# Side-chain swaps in a nanobody against mycothiol acetyltransferase

The starting design was a 122-residue nanobody that sat against a largely helical patch of bacterial mycothiol acetyltransferase, mainly through its CDR2 and CDR3 loops.

Target: MEVDLVIRPAAACDCETIASFNCHLAMESEGRLLDRNVVAGGVARALEHPAYCRYFVAEIQGQVIGQTMITFEWSDWENGLIWWIQSVYIHPDYRRQGYFRKIFEWIVEQVRQDPDAVGLRLYVDRHNQPALATYEKLGMSRMDYLIYELKYKQDGDS

Starting nanobody: QVQLQESGGGSVQAGGSLKLSCAASGRTDSINVMGWFRQAPGQDREFVATIDKVGLPMYADSVKGRFTISRDNAKNTGYLQMNSLKPEDTAVYYCAAGTNSLSTEAEHYDYWGQGTQVTVSS

In CDR2, L56 packed among the target's F21, H24, Y89, H91 and P92, with M58 alongside on target H24, M27 and E28. CDR3 lay along the target's C23, H24 and loop around L34, while N32 in CDR1 hydrogen-bonded to target R36. Numbering is sequential along each chain, not an antibody scheme, and all swaps are in the nanobody. Every structure here is a computed model, and every outcome a prediction drawn from it.

## P57I and S101Y

Predicted affinity fell sharply with P57I and S101Y. P57's backbone had hydrogen-bonded to target H24, and S101 in CDR3 had touched target C23 and bonded to the L34 backbone. The variant had no reliable pose, though tyrosine plausibly crowded serine's niche.

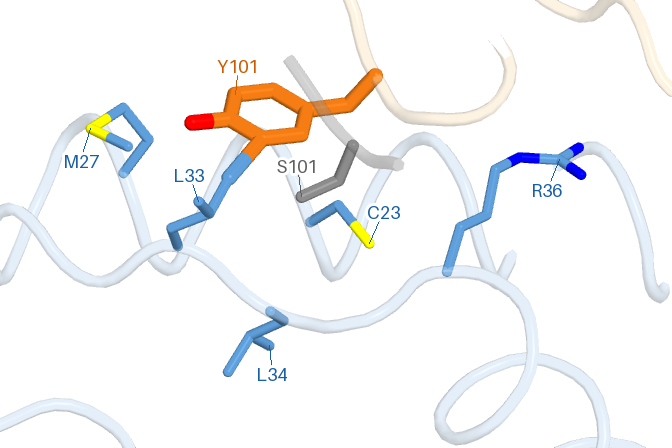
S101Y near target C23, L34 and R36, with the old side chain gray, the new one orange and target residues blue. Throughout, dashed lines are the polar contacts of just the one model drawn; the discussion ignores those that don't recur across predictions.

## D52S and N100F

D52S with N100F was predicted to weaken binding greatly, leaving no trustworthy pose. D52 in CDR2 had hydrogen-bonded to target S20, and N100 in CDR3 to the target's R36 backbone. Serine has less reach, and phenylalanine's ring lacks polar groups.

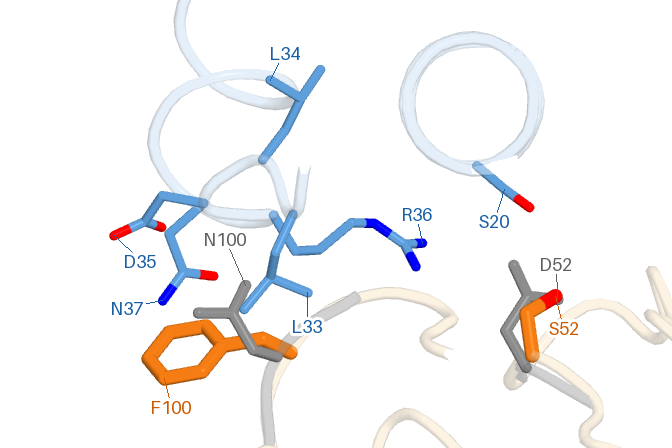
D52S and N100F laid onto the earlier pose, near target S20 and R36.

## S101I and S103V

The model found S101I with S103V far less likely to bind and could not place it confidently. Isoleucine lacks the hydroxyl that probably served S101's bond to target L34. S103 had only grazed target M27 and L33.

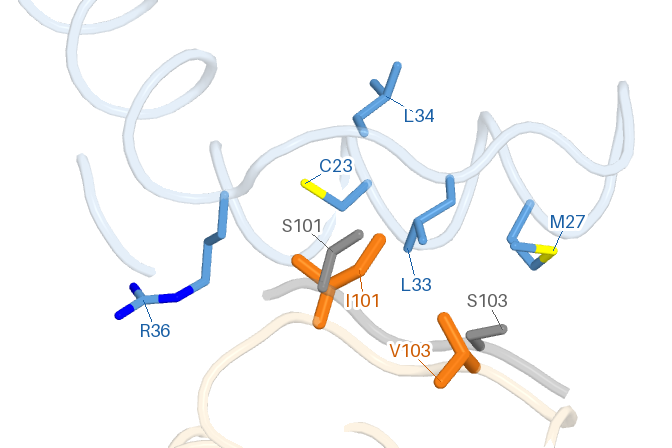
S101I and S103V near target C23, M27, L33 and L34.

## P57T and L102M

P57T and L102M were predicted to impair binding. Methionine packed on target H24 as leucine had, but threonine lost the backbone bond to it. L56 also left target Y89, and K53 gained a salt bridge to target E16.

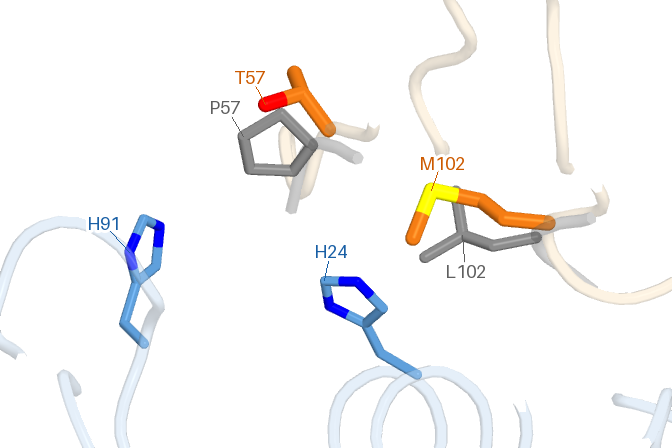
P57T and L102M beside target H24 and H91.

## K53R and L56V

With K53R and L56V in CDR2, predicted affinity rose, making this the current lead. Arginine only brushed target E16, where lysine had no steady contact. Valine touched fewer residues than leucine, but its backbone bonded to target H24 in place of P57's. V54 gained packing on target T17 and S20, and G55 a backbone bond to target H91, so the shorter side chain may have let the loop settle closer.

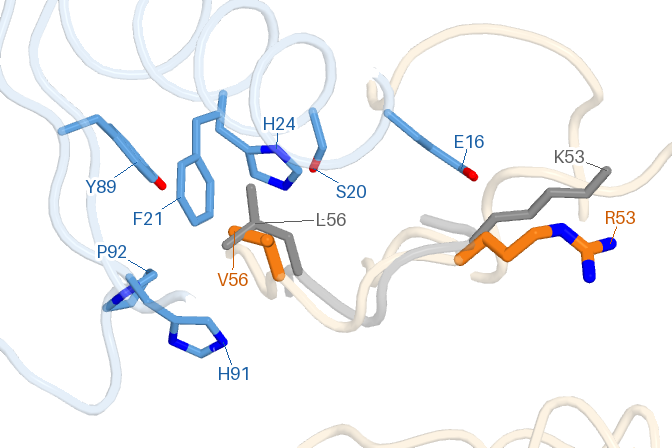
K53R and L56V with target E16, F21, H24 and P92.

## L102V and H108D

The CDR3 swaps L102V and H108D were predicted to strengthen binding, and both were carried forward. Leucine had by now spanned target C23, H24 and M27, whereas valine kept only H24. Aspartate packed on target L33 like histidine, and M58 regained a lost contact with target H24. These contacts do not readily explain the gain.

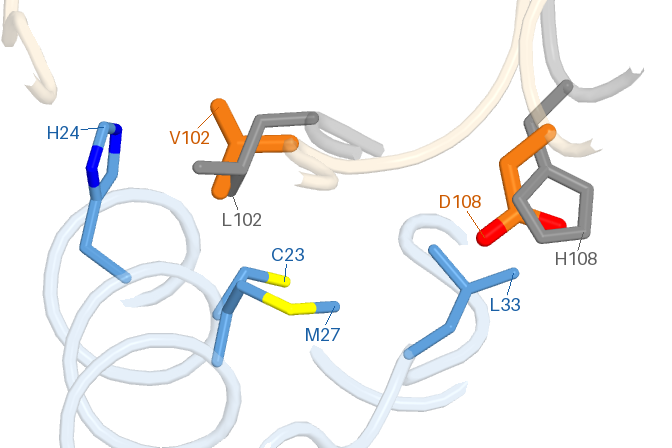
L102V and H108D near target C23, H24, M27 and L33.

## P57Y and T104Y

P57Y plus T104Y lowered predicted affinity. Y57 kept the current lead's packing on target H91 and P92 and added a hydrogen bond to D93, while Y104 in CDR3 touched target M27 as threonine had. However, V54, V56 and M58 each lost a contact, suggesting that CDR2 had shifted.

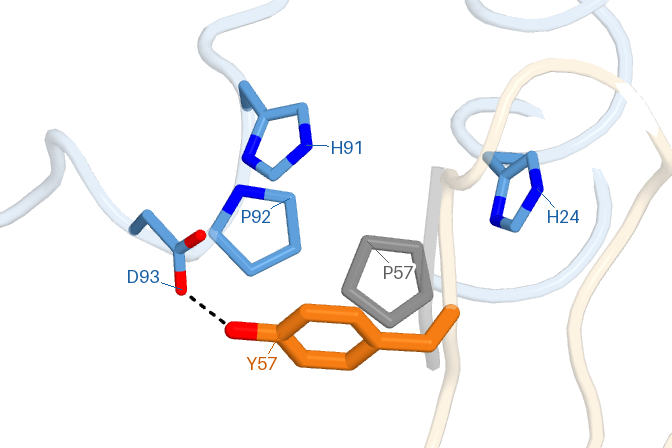
P57Y beside target H91, P92 and D93.

## N32T and V54N

By the model, N32T with V54N was less likely to bind. The shorter threonine lost the hydrogen bond to target R36. Valine had covered target E16, T17 and S20, but asparagine kept only S20, perhaps being too polar to lie along that helix.

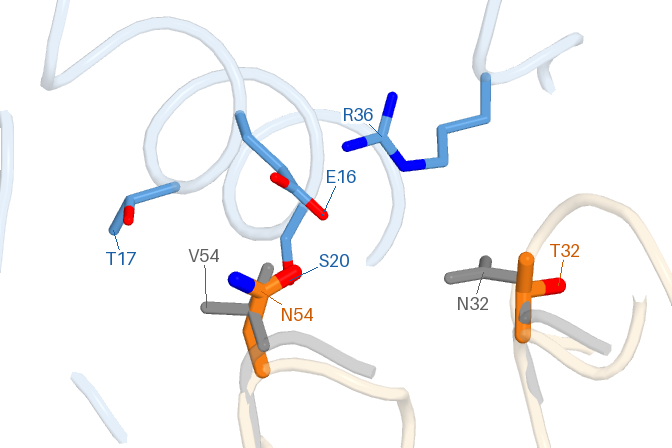
N32T and V54N near target E16, T17, S20 and R36.

## D52W and G55S

D52W and G55S were predicted to impair binding severely, and no dependable pose emerged. D52 had bonded to target S20 and packed on H24, a spot that may be too tight for tryptophan. G55 had lightly touched target H91.

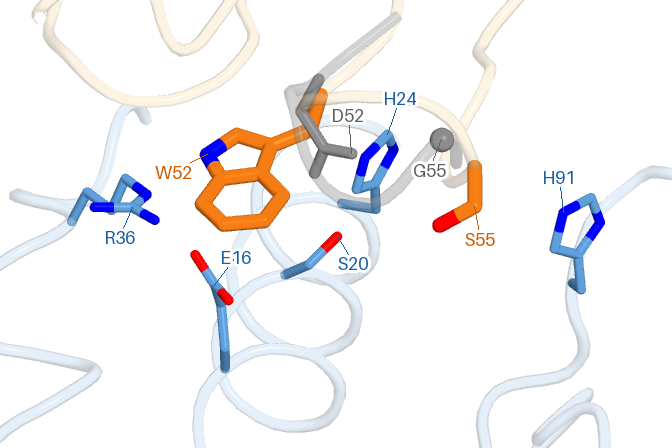
D52W and G55S laid onto the earlier pose, near target S20, H24 and H91.

## P57A and V102F

P57A with V102F brought a steep fall in predicted affinity. Phenylalanine reached beyond target H24 to C23 and M27, but alanine gave up proline's packing on target H91 and P92. V56 also lost its backbone bond to target H24. Losing proline's rigidity or adding bulk at 102 could have unseated CDR2.

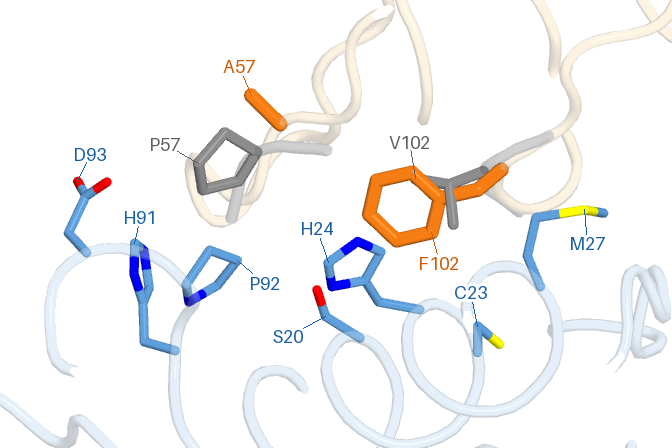
P57A and V102F among target C23, H24, M27, H91 and P92.

## S101E and D108N

S101E and D108N were predicted to weaken binding. Glutamate formed a salt bridge with target R36, but the bonds from positions 101 and 100 to the target's backbone disappeared, and N108 only skimmed target L33. An exposed charge pair may be poor compensation for those bonds.

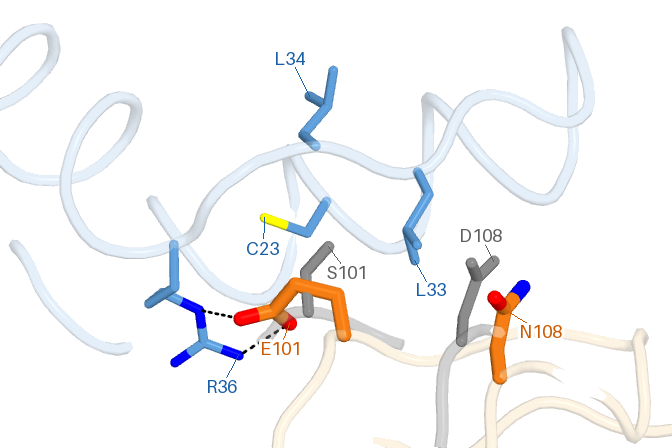
S101E and D108N near target L33, L34 and R36.

## R53Y and V56Y

The R53Y and V56Y variant was much less likely to bind, by the model, and its placement was uncertain. R53 had no steady partner, but V56 had nestled against target F21, H24 and H91, where tyrosine was probably too large.

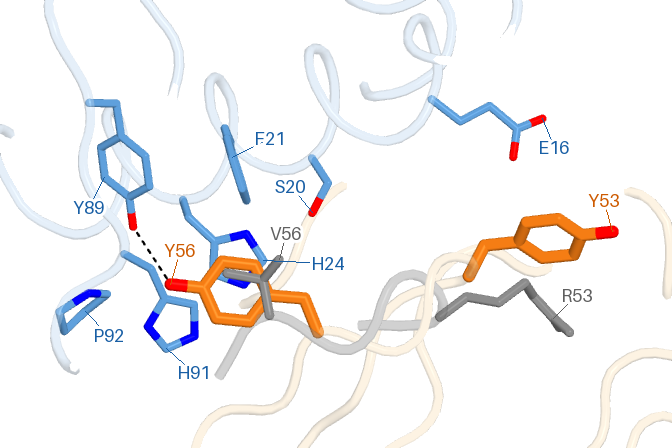
R53Y and V56Y near target E16, F21, H24 and H91.

## S30G and M58F

S30G and M58F were predicted to improve binding, and the variant became the current lead. Position 30 in CDR1 made no steady contact before or after. Phenylalanine kept methionine's packing on target M27 and E28 but left H24, while V102 gained target C23 and M27. A flat, rigid ring may suit this helix surface, though glycine could also have contributed.

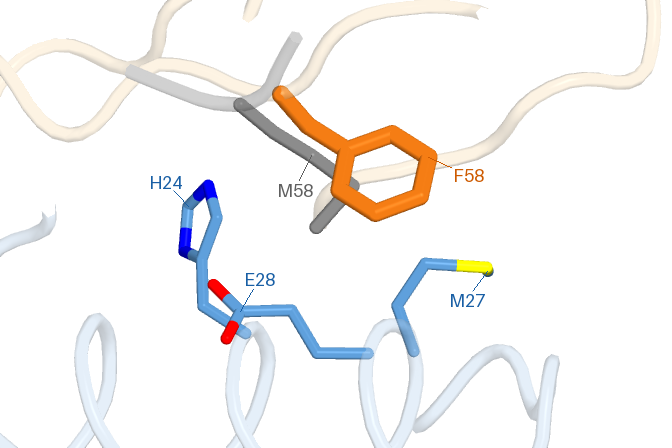
M58F beside target H24, M27 and E28.

## G55H and S101M

Predicted affinity dropped heavily for G55H with S101M. Histidine preserved the backbone bond to target H91. Methionine traded serine's hold on target C23 and L34 for packing on D35, again suggesting a niche suited to a small hydroxyl side chain.

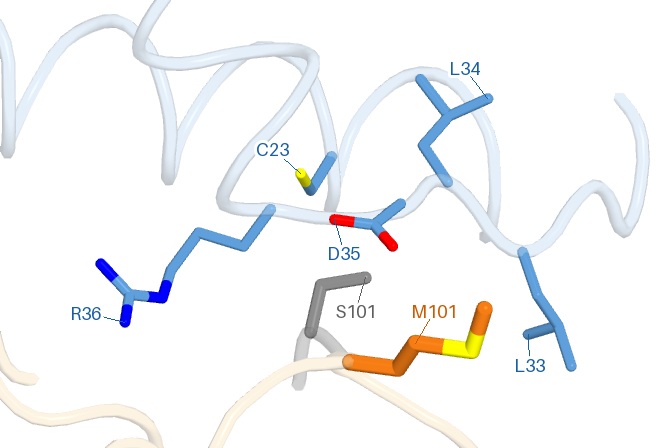
S101M near target C23, L34 and D35.

## G55P and F58W

G55P and F58W made binding less likely in the model. Proline kept the backbone bond to target H91, although neighboring V54 lost target E16. Tryptophan held target E28 but lost M27, so the larger ring may have fitted less well.

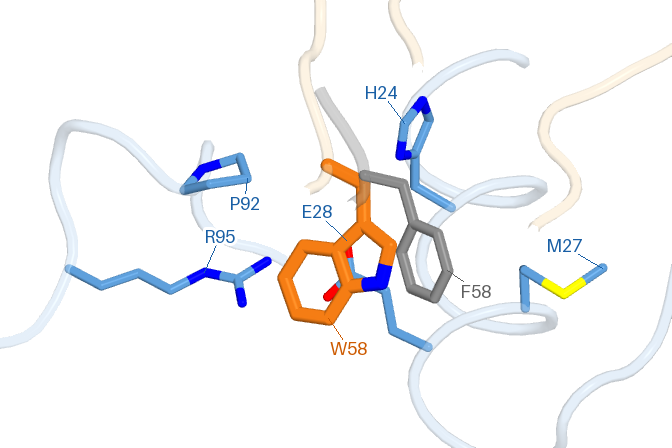
F58W beside target M27 and E28.

## N100F and S103D

N100F with S103D was predicted to weaken binding drastically, with no credible pose. Phenylalanine again removed the amide that probably bonded to the target's R36 backbone, and aspartate put a charge near the hydrophobic target residues M27 and L33.

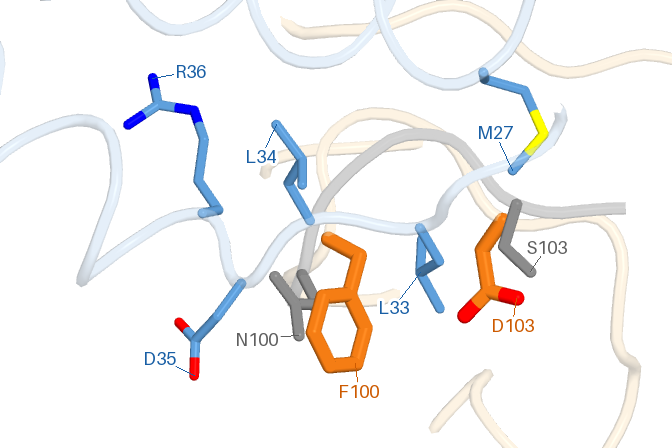
N100F and S103D near target M27, L33 and R36.

## V54K and S103F

For V54K and S103F, predicted affinity plunged and the pose was unresolved. Long, charged lysine may not reproduce valine's compact packing on target E16, T17 and S20. Phenylalanine added bulk where serine had just touched target M27 and L33.

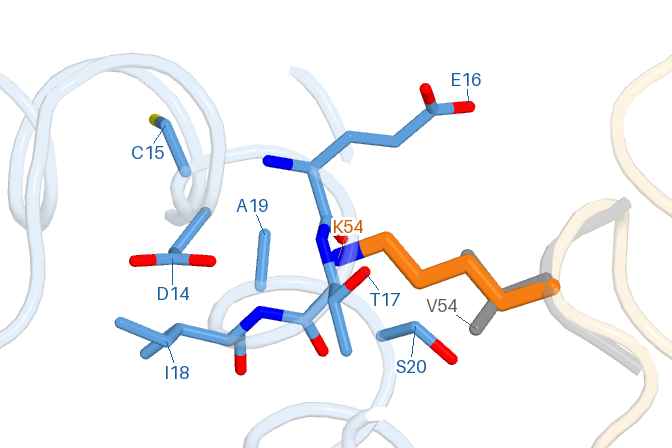
V54K laid onto the earlier pose, near target E16, T17 and S20.

## What this target wants

The best design carried S30G, K53R, L56V, M58F, L102V and H108D. It had a confidently modeled interface and was predicted to bind far better than the start.

Final nanobody: QVQLQESGGGSVQAGGSLKLSCAASGRTDGINVMGWFRQAPGQDREFVATIDRVGVPFYADSVKGRFTISRDNAKNTGYLQMNSLKPEDTAVYYCAAGTNSVSTEAEDYDYWGQGTQVTVSS

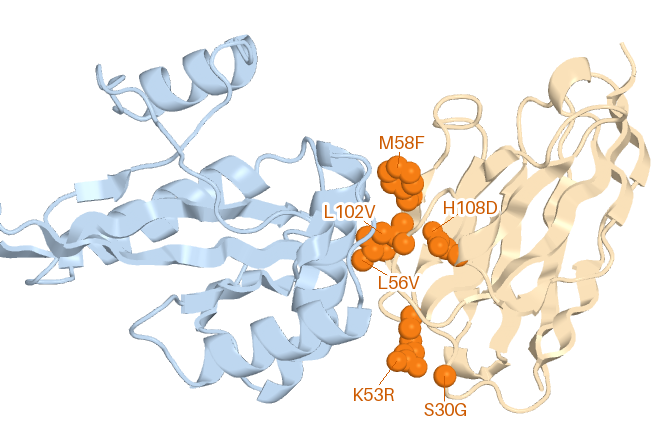
The final complex, with the target pale blue, the nanobody pale orange and changed side chains as orange spheres.

Because swaps came in pairs, individual preferences remain inferences. The predictions favor a compact, largely hydrophobic CDR2: V54 along target E16, T17 and S20, V56 against F21, H24, Y89 and P92, P57 on H91 and P92, and F58 over M27 and E28. The backbones of G55 and V56 bond to target H91 and H24. In CDR3, the modest-sized V102 covers target C23, H24 and M27.

Around that core, the predictions favor short polar side chains: D52 bonding to target S20, N100 and S101 bonding to the target's backbone at R36 and L34, and N32 resting on target R36. R53 formed a salt bridge with target E16 in the final model, but also lay near the like-charged R36.

The models argue against large aromatics at 52, 56, 100 and 102, tryptophan at 58, and polar residues at 54. Every variant replacing G55, P57, S101 or S103 also lost predicted affinity, and new contacts did not pay off when the existing backbone bonds or CDR2 packing gave way.